Fitting a nanobody to a part-acidic, part-oily surface

A surface that sets carboxylates beside hydrocarbon asks two things of a binder. Its charged groups need polar partners or continued access to water, while its nonpolar groups need a close-fitting cover. The site studied here was such a surface, largely helical, on a gamma-glutamylcyclotransferase AIG2-like domain-containing protein from Hymenobacter, of which the sequence may represent one domain. Nothing was tested at the bench; all structures and changes in binding were computed.

Target sequence: MLGHLQFRALSPDEQTAYVFIYGTYLAQRYELEYGINLYHLDTFFCEVWVCQVQSEVVRLRSFTSRQPLLPYAALVRLPAL

Starting nanobody: QVQLVESGGGLVRPGGSLRLSCAASGSTLRIYVFGWYRQAPGKQRELVARILGESIIDYADSVKGRFTISRDNAKNAVYLQMNSLKPEDTAVYYCNARSVRRTLEDYWGQGTQVTVSS

Co-folded model of the target and the binder:
């Protein structure tokens, strides 16, 4: 498993492939026209942002802090890092 | 949209070596993941080796230290060097590629037979 810094050094497409292969899906939320899928990756989390109109991945947001998890707190039990 | 063609299979004695090749053609721009899988008669297909990008590599425990996956991005090709072959390695070996567009998309070759026998 890559650490967060090593993961961030990957290109966006490589990050997307990594998340789909090694990530554990936890939750989904919606924001405007985006569906946002949350994954756990051993020592960090990653959101995969999908444009619902075009069905495309448009953004990845990886993090180790808890604040980005707040929108998900009412939906699922979140693992510790 | 992606075609995968394996080659390099055959009959080899225990302790021998083979090198499998897989050439990808078609819409190959976004292929970031290659893998080799194998299926022996009466068994489920299993992962042998996978490479993501140039450096993220996984091997099945049964082949660690004996098999090496590599890729040549200029040729859109992936290789499996198989050393110290054992009868237990006898199987049909399949090439797999995964592209990143909207999601991960799987593509499979037709397979190549590897037989390790006295």

Residues are numbered sequentially along each chain, without an antibody numbering scheme. At the outset, the nanobody's CDR1 loop met the target's acidic D13 and E14 and nonpolar I21. CDR2 lay along the helix as far as Y22, and CDR3 reached T16, A17, F20, I21 and the strand residue S55. Each candidate made one swap in the nanobody and was compared with the working design, the best one up to that point.

The first candidate, L104→S, changed a CDR3 leucine that rested against the target's A17, F20 and I21. It was predicted to diminish binding and was set aside. The model found no reliable placement for the variant, but a small polar serine would probably have left uncovered the nonpolar surface that leucine had shielded.

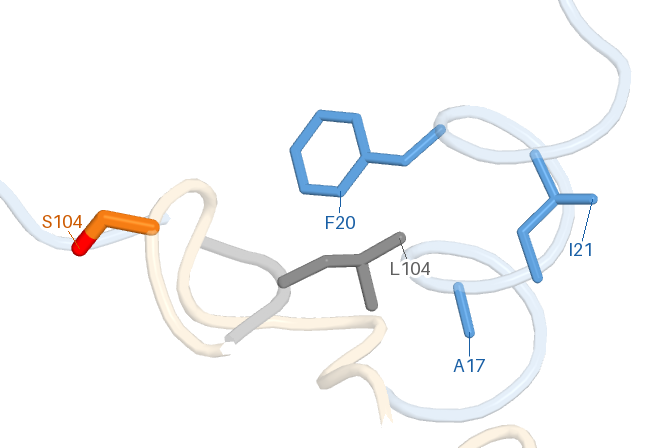
L104→S laid onto the earlier pose near target A17, F20 and I21, with the old side chain gray, the new one orange and target residues blue. In every panel, a dashed line is a polar contact in that particular model; the discussion ignores those that don't recur across predictions.

In CDR2, L52→F replaced a leucine lying on the target's E14, A17 and Y18. This candidate was expected to be a much stronger binder and became the working design. The phenylalanine lay against D13, E14 and A17, and the nanobody shifted. Its V33 reached A17, its I56 reached E14 and the backbone of its I57 hydrogen-bonded to Y22, while its Y32 let go of D13 and E14. The broad ring may have seated the loop better on the helix, though its own packing could not be separated from the rearrangement.

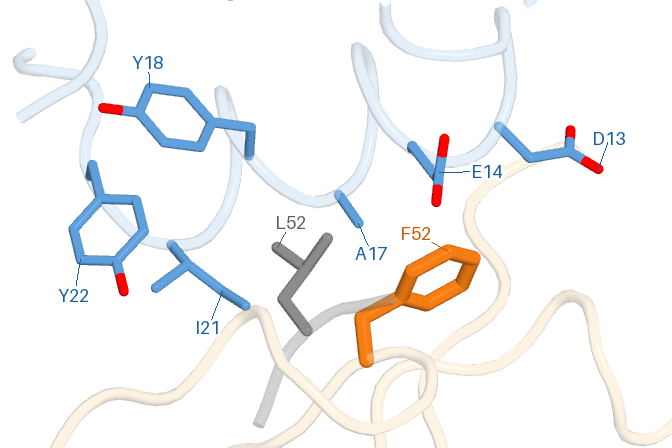
L52→F with target D13, E14, A17, Y18, I21 and Y22.

R101→L altered a CDR3 arginine that, in this working design, formed a salt bridge with the target's D13 and a backbone-to-backbone hydrogen bond with its V57. The swap was predicted to be severely damaging and was dropped. No dependable pose emerged. Leucine has no charge to offer an aspartate, so the missing salt bridge was a plausible cause.

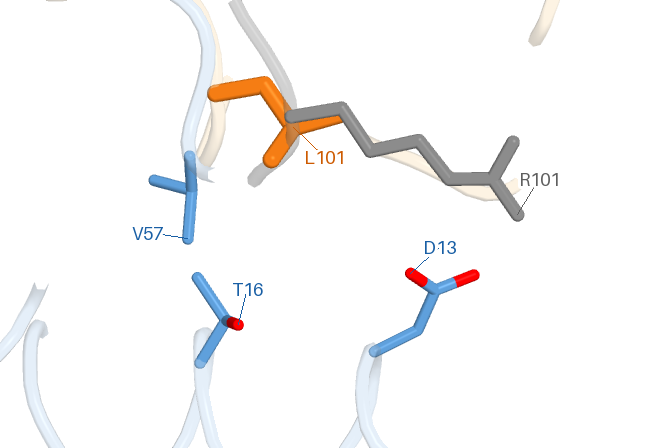
R101→L with target D13, T16 and V57.

R101→F put an aromatic ring in place of the same partner of target D13 and V57. A far weaker binder was expected, and the arginine stayed. This variant could not be placed with confidence either. Phenylalanine is large and flat, like the tip of arginine, but bulk apparently did not stand in for charge.

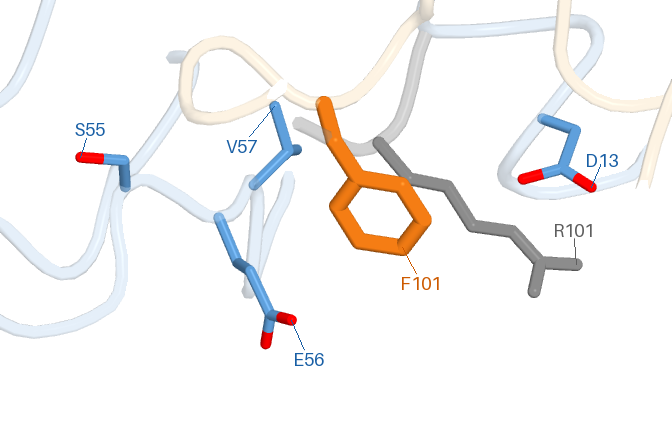
R101→F laid onto the earlier pose, with target D13, S55, E56 and V57.

V33→Y enlarged a CDR1 valine that touched the target's A17 and I21. The change was predicted to be tolerated, with no clear gain, so valine remained. Tyrosine contacted I21 and Y22 in a different binding pose, which suggested that the ring was accommodated by trading one fit for another of similar worth.

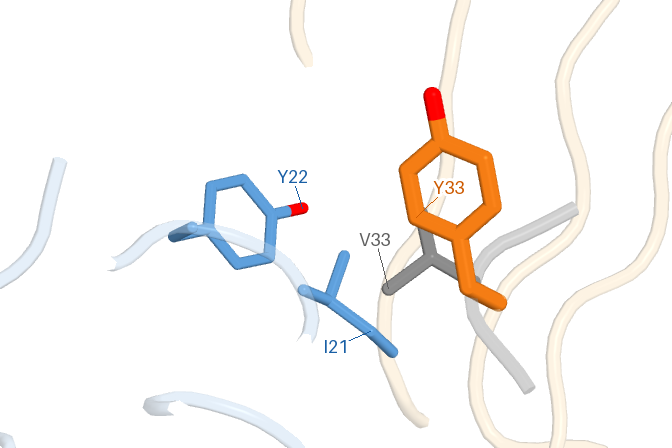
V33→Y with the old binder laid onto the new pose, beside target I21 and Y22.

With R101→Y, the arginine paired with target D13 and backbone-bonded to V57 gave way to a ring bearing a hydroxyl. Binding was predicted to diminish sharply, and the swap was not kept. Tyrosine nevertheless hydrogen-bonded to D13 and its backbone, lay against D13, T16 and V57, and preserved the backbone bond. Elsewhere, nanobody R102 gained contact with E56, while V33 lost A17 and V100 lost D13. Neutral hydrogen bonds seemed a poor substitute for an ion pair here.

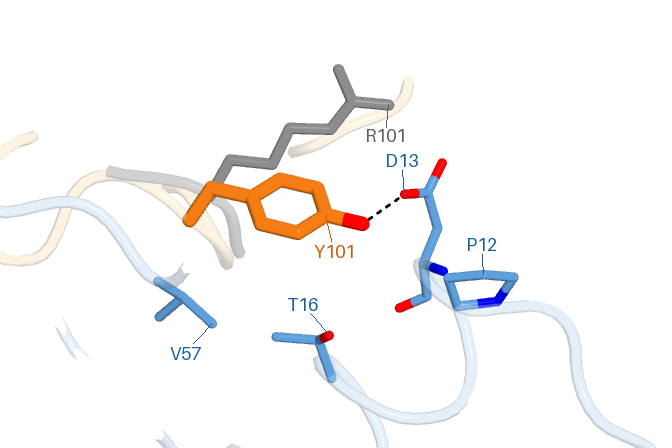
R101→Y with target P12, D13, T16 and V57.

Another CDR3 arginine, which leaned on the target's F20, was changed in R98→I. The resulting nanobody was expected to be a much weaker binder and went no further. Without a trustworthy pose, contacts could not explain the loss. Isoleucine branches close to the backbone and may have disturbed the base of the loop.

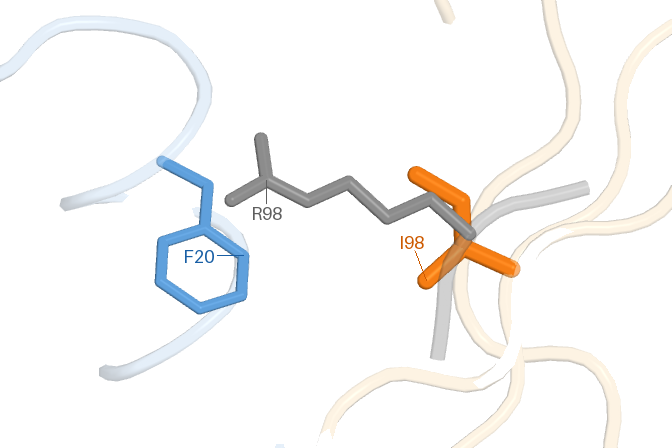
R98→I laid onto the earlier pose, beside target F20.

Next door, S99→L replaced a serine that only grazed the target's F20. It was predicted to be highly damaging, and serine was retained. The binding position became uncertain. Since the serine offered the target so little, its value may have lain in its small size or in shaping CDR3.

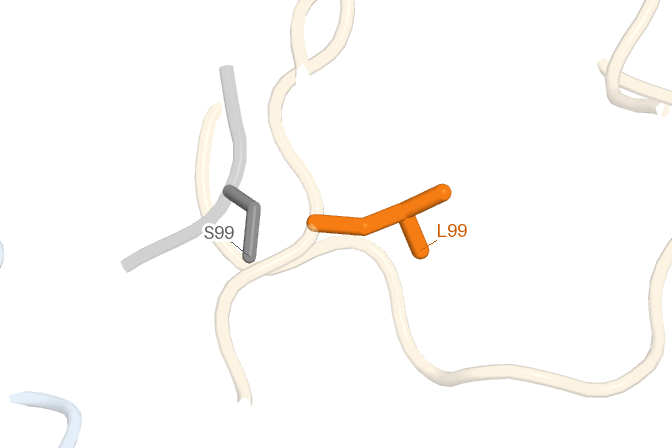
S99→L laid onto the earlier pose, with no target residue close enough to draw.

T103→L concerned a CDR3 threonine that touched the target's V50 and hydrogen-bonded to the backbone of target S55, both through its own backbone and through its side chain. The swap was predicted to boost binding and entered the working design. Leucine gave up the side-chain bond but kept the backbone pairing, and it settled among F20, V50 and V57. Nanobody R102 came against E56, and R98 left F20. The longer hydrocarbon probably filled a nonpolar hollow between helix and strands, more than repaying the lost hydrogen bond.

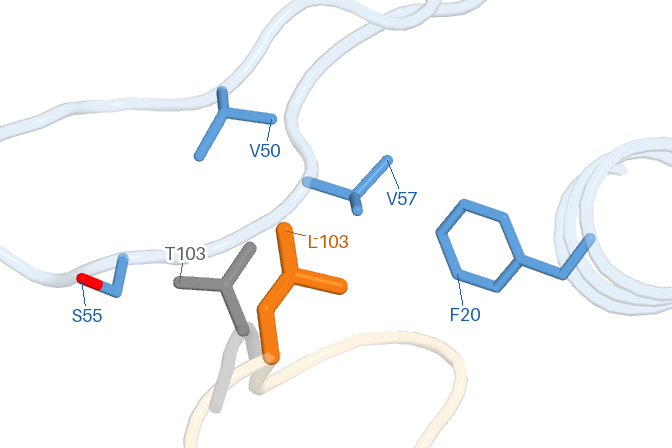
T103→L with target F20, V50, S55 and V57.

R30→G removed a CDR1 side chain that formed its own salt bridge with the target's D13. Binding was predicted to stay about the same, and the working design stood. Glycine made no lasting contact. This bridge appeared dispensable, perhaps because nanobody R101 already supplied D13 with a countercharge.

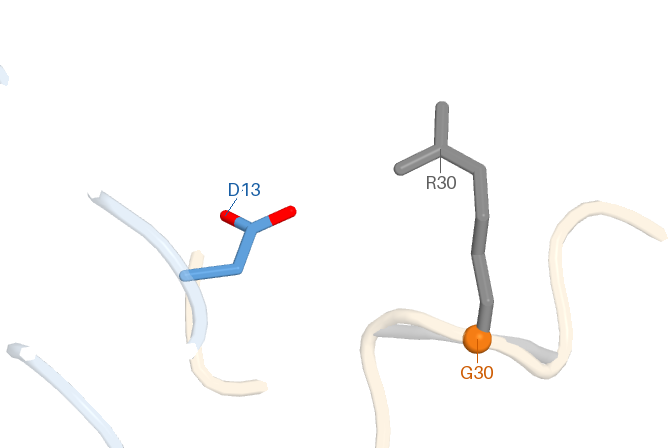
R30→G beside target D13.

V100→D introduced a carboxylate where a CDR3 valine had lain over the target's D13, T16 and A17. The model predicted a steep fall in binding, so valine stayed. No convincing pose was obtained. An aspartate here would likely have been repelled by D13 and partly stripped of water, besides giving up the valine's nonpolar packing.

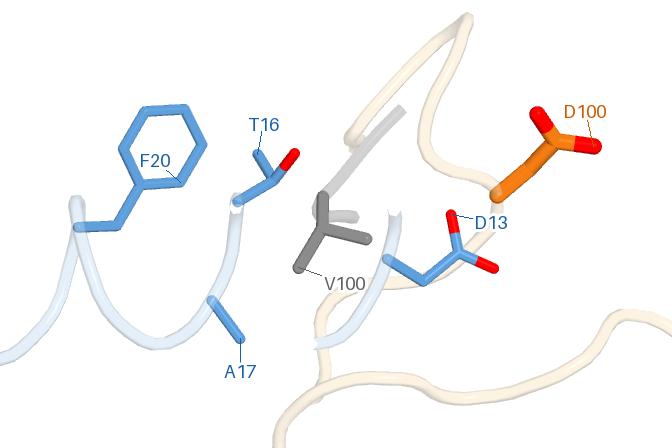
V100→D laid onto the earlier pose, with target D13, T16, A17 and F20.

R101→H offered histidine in place of the arginine that engaged target D13 and V57. This candidate was expected to be a far weaker binder and was discarded. The backbone bond to V57 survived, but the bridge to D13 did not. Nanobody R102 formed a salt bridge with E56, while L103 lost V57 and L104 lost target S55. Histidine is shorter than arginine and mostly uncharged at neutral pH, which probably made it an inadequate partner for D13.

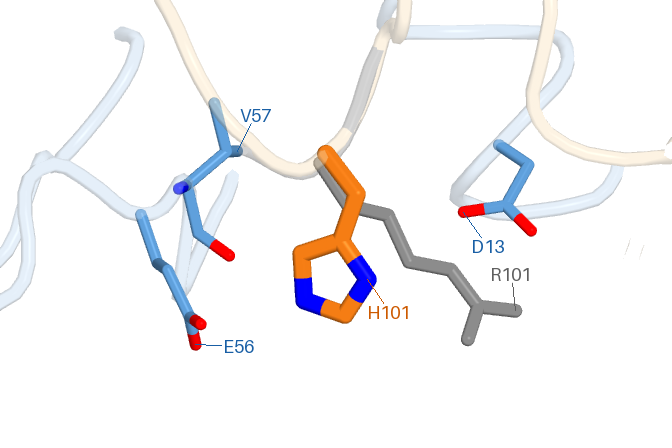
R101→H with target D13, E56 and V57.

R101→L was then tried on the design carrying L103, where the arginine still held target D13 and V57. It was predicted to be very damaging here too, and was rejected. This time a pose was available. Leucine kept the backbone bond to V57, nanobody R102 bridged to E56, and L104 slipped off target S55. As with histidine, a salt bridge gained next door did not appear to make up for the one lost at D13.

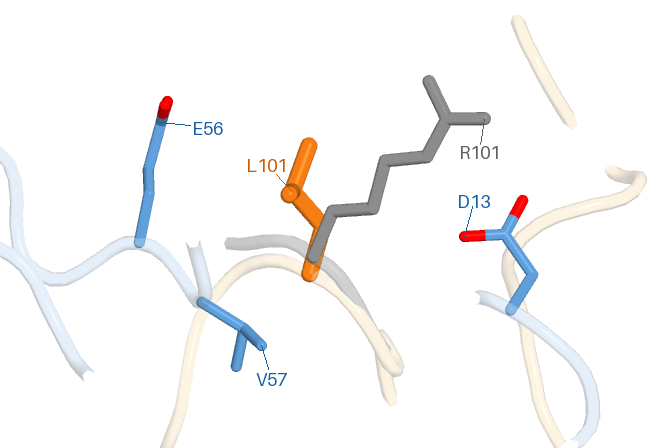
R101→L with target D13, E56 and V57.

V33→I added a single carbon to the CDR1 valine, which by then touched only the target's A17. The swap was predicted to be advantageous and was carried forward. Isoleucine spanned A17, F20 and I21. Nanobody I56 also gained contact with Y22, and R30 lost its bridge to D13. A modest aliphatic extension seemed to fill the space over this patch, whereas the much larger tyrosine had changed the pose without benefit.

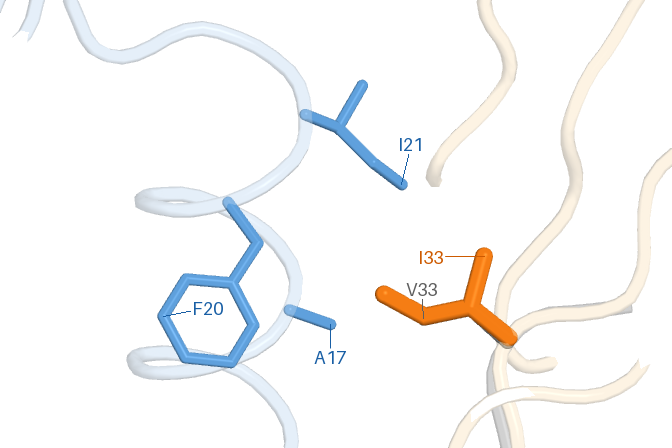
V33→I with target A17, F20 and I21.

R50→Y changed a nanobody CDR2 arginine that lay against the target's I21 and hydrogen-bonded to its backbone. A weaker binder was expected, and the arginine was kept. Tyrosine still touched I21, and nanobody D58 gained contact with Y22, but the hydrogen bond disappeared. The flexible arginine could probably reach a backbone carbonyl that the rigid ring could not.

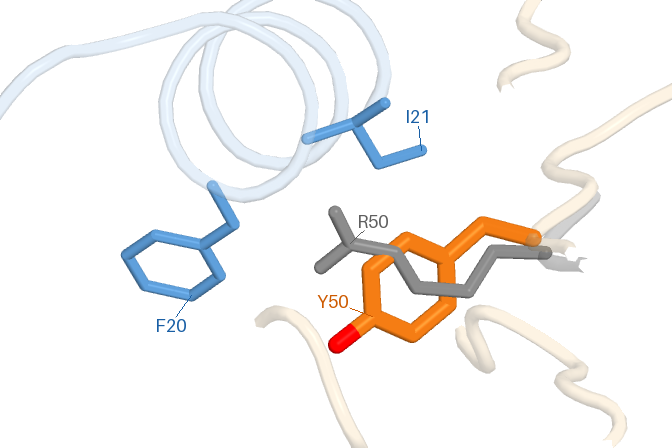
R50→Y with target F20 and I21.

S55→D placed a negative charge on the nanobody's own S55, a CDR2 residue with no persistent target contact. The swap was predicted to be tolerated but brought no advantage, and was not adopted. The aspartate also stayed clear of the target, presumably remaining in water where its charge mattered little.

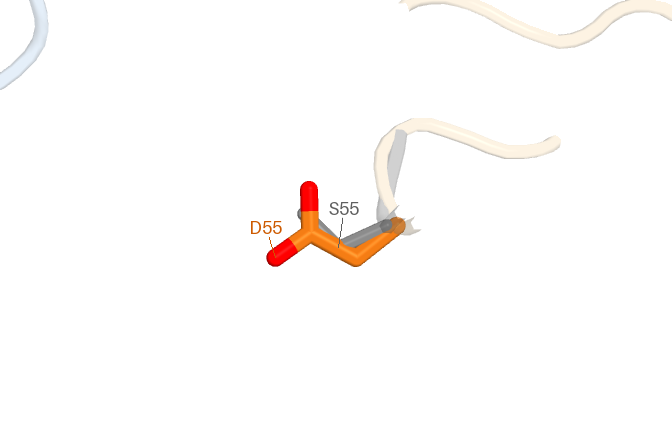
Nanobody S55→D, with no target residue close enough to draw.

V100→A trimmed the CDR3 valine covering the target's D13, T16 and A17. It was predicted to diminish binding, leaving the working design unchanged. Alanine reached only T16. Together with the larger loss for aspartate, this suggested that the position needed an uncharged side chain big enough to cover the helix.

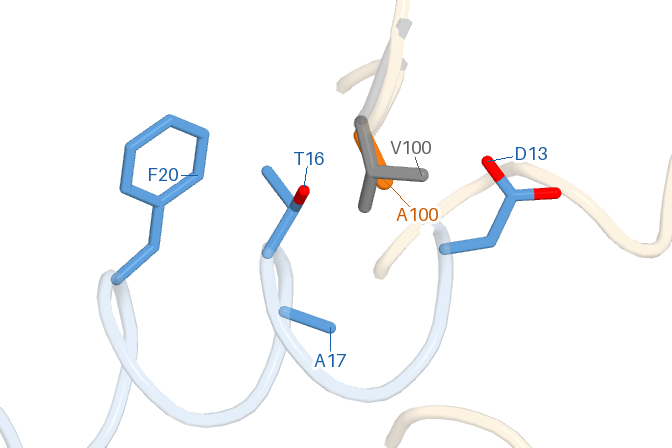
V100→A with target D13, T16, A17 and F20.

R98→F replaced the arginine at the base of CDR3, which no longer made steady contact with the target. The predicted effect was neutral, so arginine remained. The new ring touched the target's F20 without evident profit. Charge thus seemed unnecessary here, and the earlier loss with isoleucine may have reflected its branched shape, although the two swaps were made in different working designs.

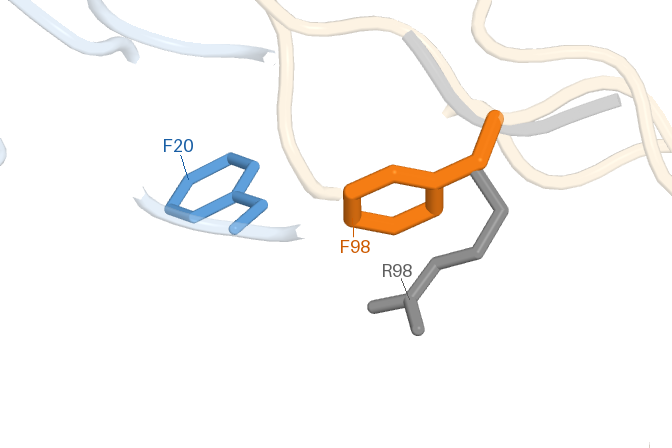
R98→F beside target F20.

R30→G was revisited now that this CDR1 arginine had drifted out of contact with the target. Once more the swap was predicted to be tolerated, and it was not taken up. Glycine touched nothing steadily either, consistent with a position that contributed little.

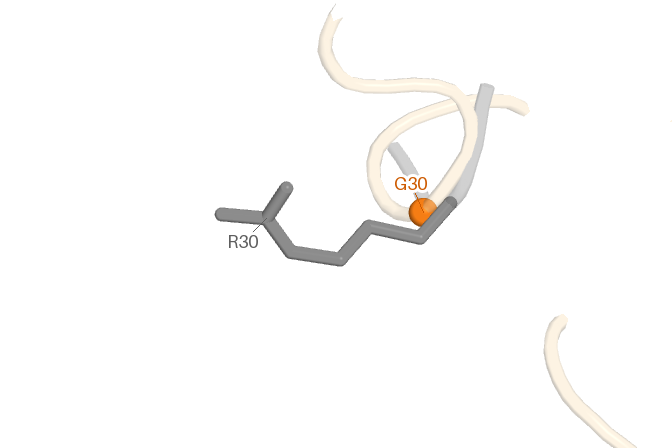
R30→G, with no target residue close enough to draw.

The best design overall combined V33→I/L52→F/T103→L. It was expected to be a much stronger binder than the starting nanobody, and its interface was modelled with confidence.

Final nanobody: QVQLVESGGGLVRPGGSLRLSCAASGSTLRIYIFGWYRQAPGKQRELVARIFGESIIDYADSVKGRFTISRDNAKNAVYLQMNSLKPEDTAVYYCNARSVRRLLEDYWGQGTQVTVSS

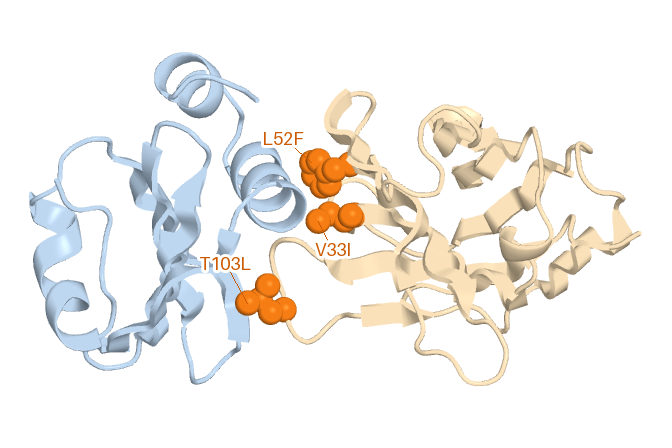
The whole final complex, with the target pale blue, the nanobody pale orange and side chains that differ from the start as orange spheres.

Against this target, the predictions favored close nonpolar cover combined with a few well-placed polar bonds. On the nanobody, that meant phenylalanine at 52 over the target's D13, E14 and A17, isoleucine at 33 over A17, F20 and I21, valine at 100 over D13, T16 and A17, and leucine at 103 among F20, V50 and V57. Position 101 called for arginine, whose pairing with target D13 was matched by none of the replacements tried, and position 50 for an arginine reaching the backbone of I21. Backbone hydrogen bonds from nanobody 101 and 103 to target V57 and S55, and from nanobody 57 to Y22, completed the modelled interface.

The predictions argued against removing the charge at nanobody position 101, making 100 acidic or smaller, or placing tyrosine at 50, isoleucine at 98, leucine at 99 or serine at 104. The swaps tried at nanobody 30 and 55 made little difference, and aromatic rings at 33 and 98 found new contacts with no predicted gain. What the model rewarded was a side chain sized to its patch, with a positive charge held at position 101 to meet the target's D13.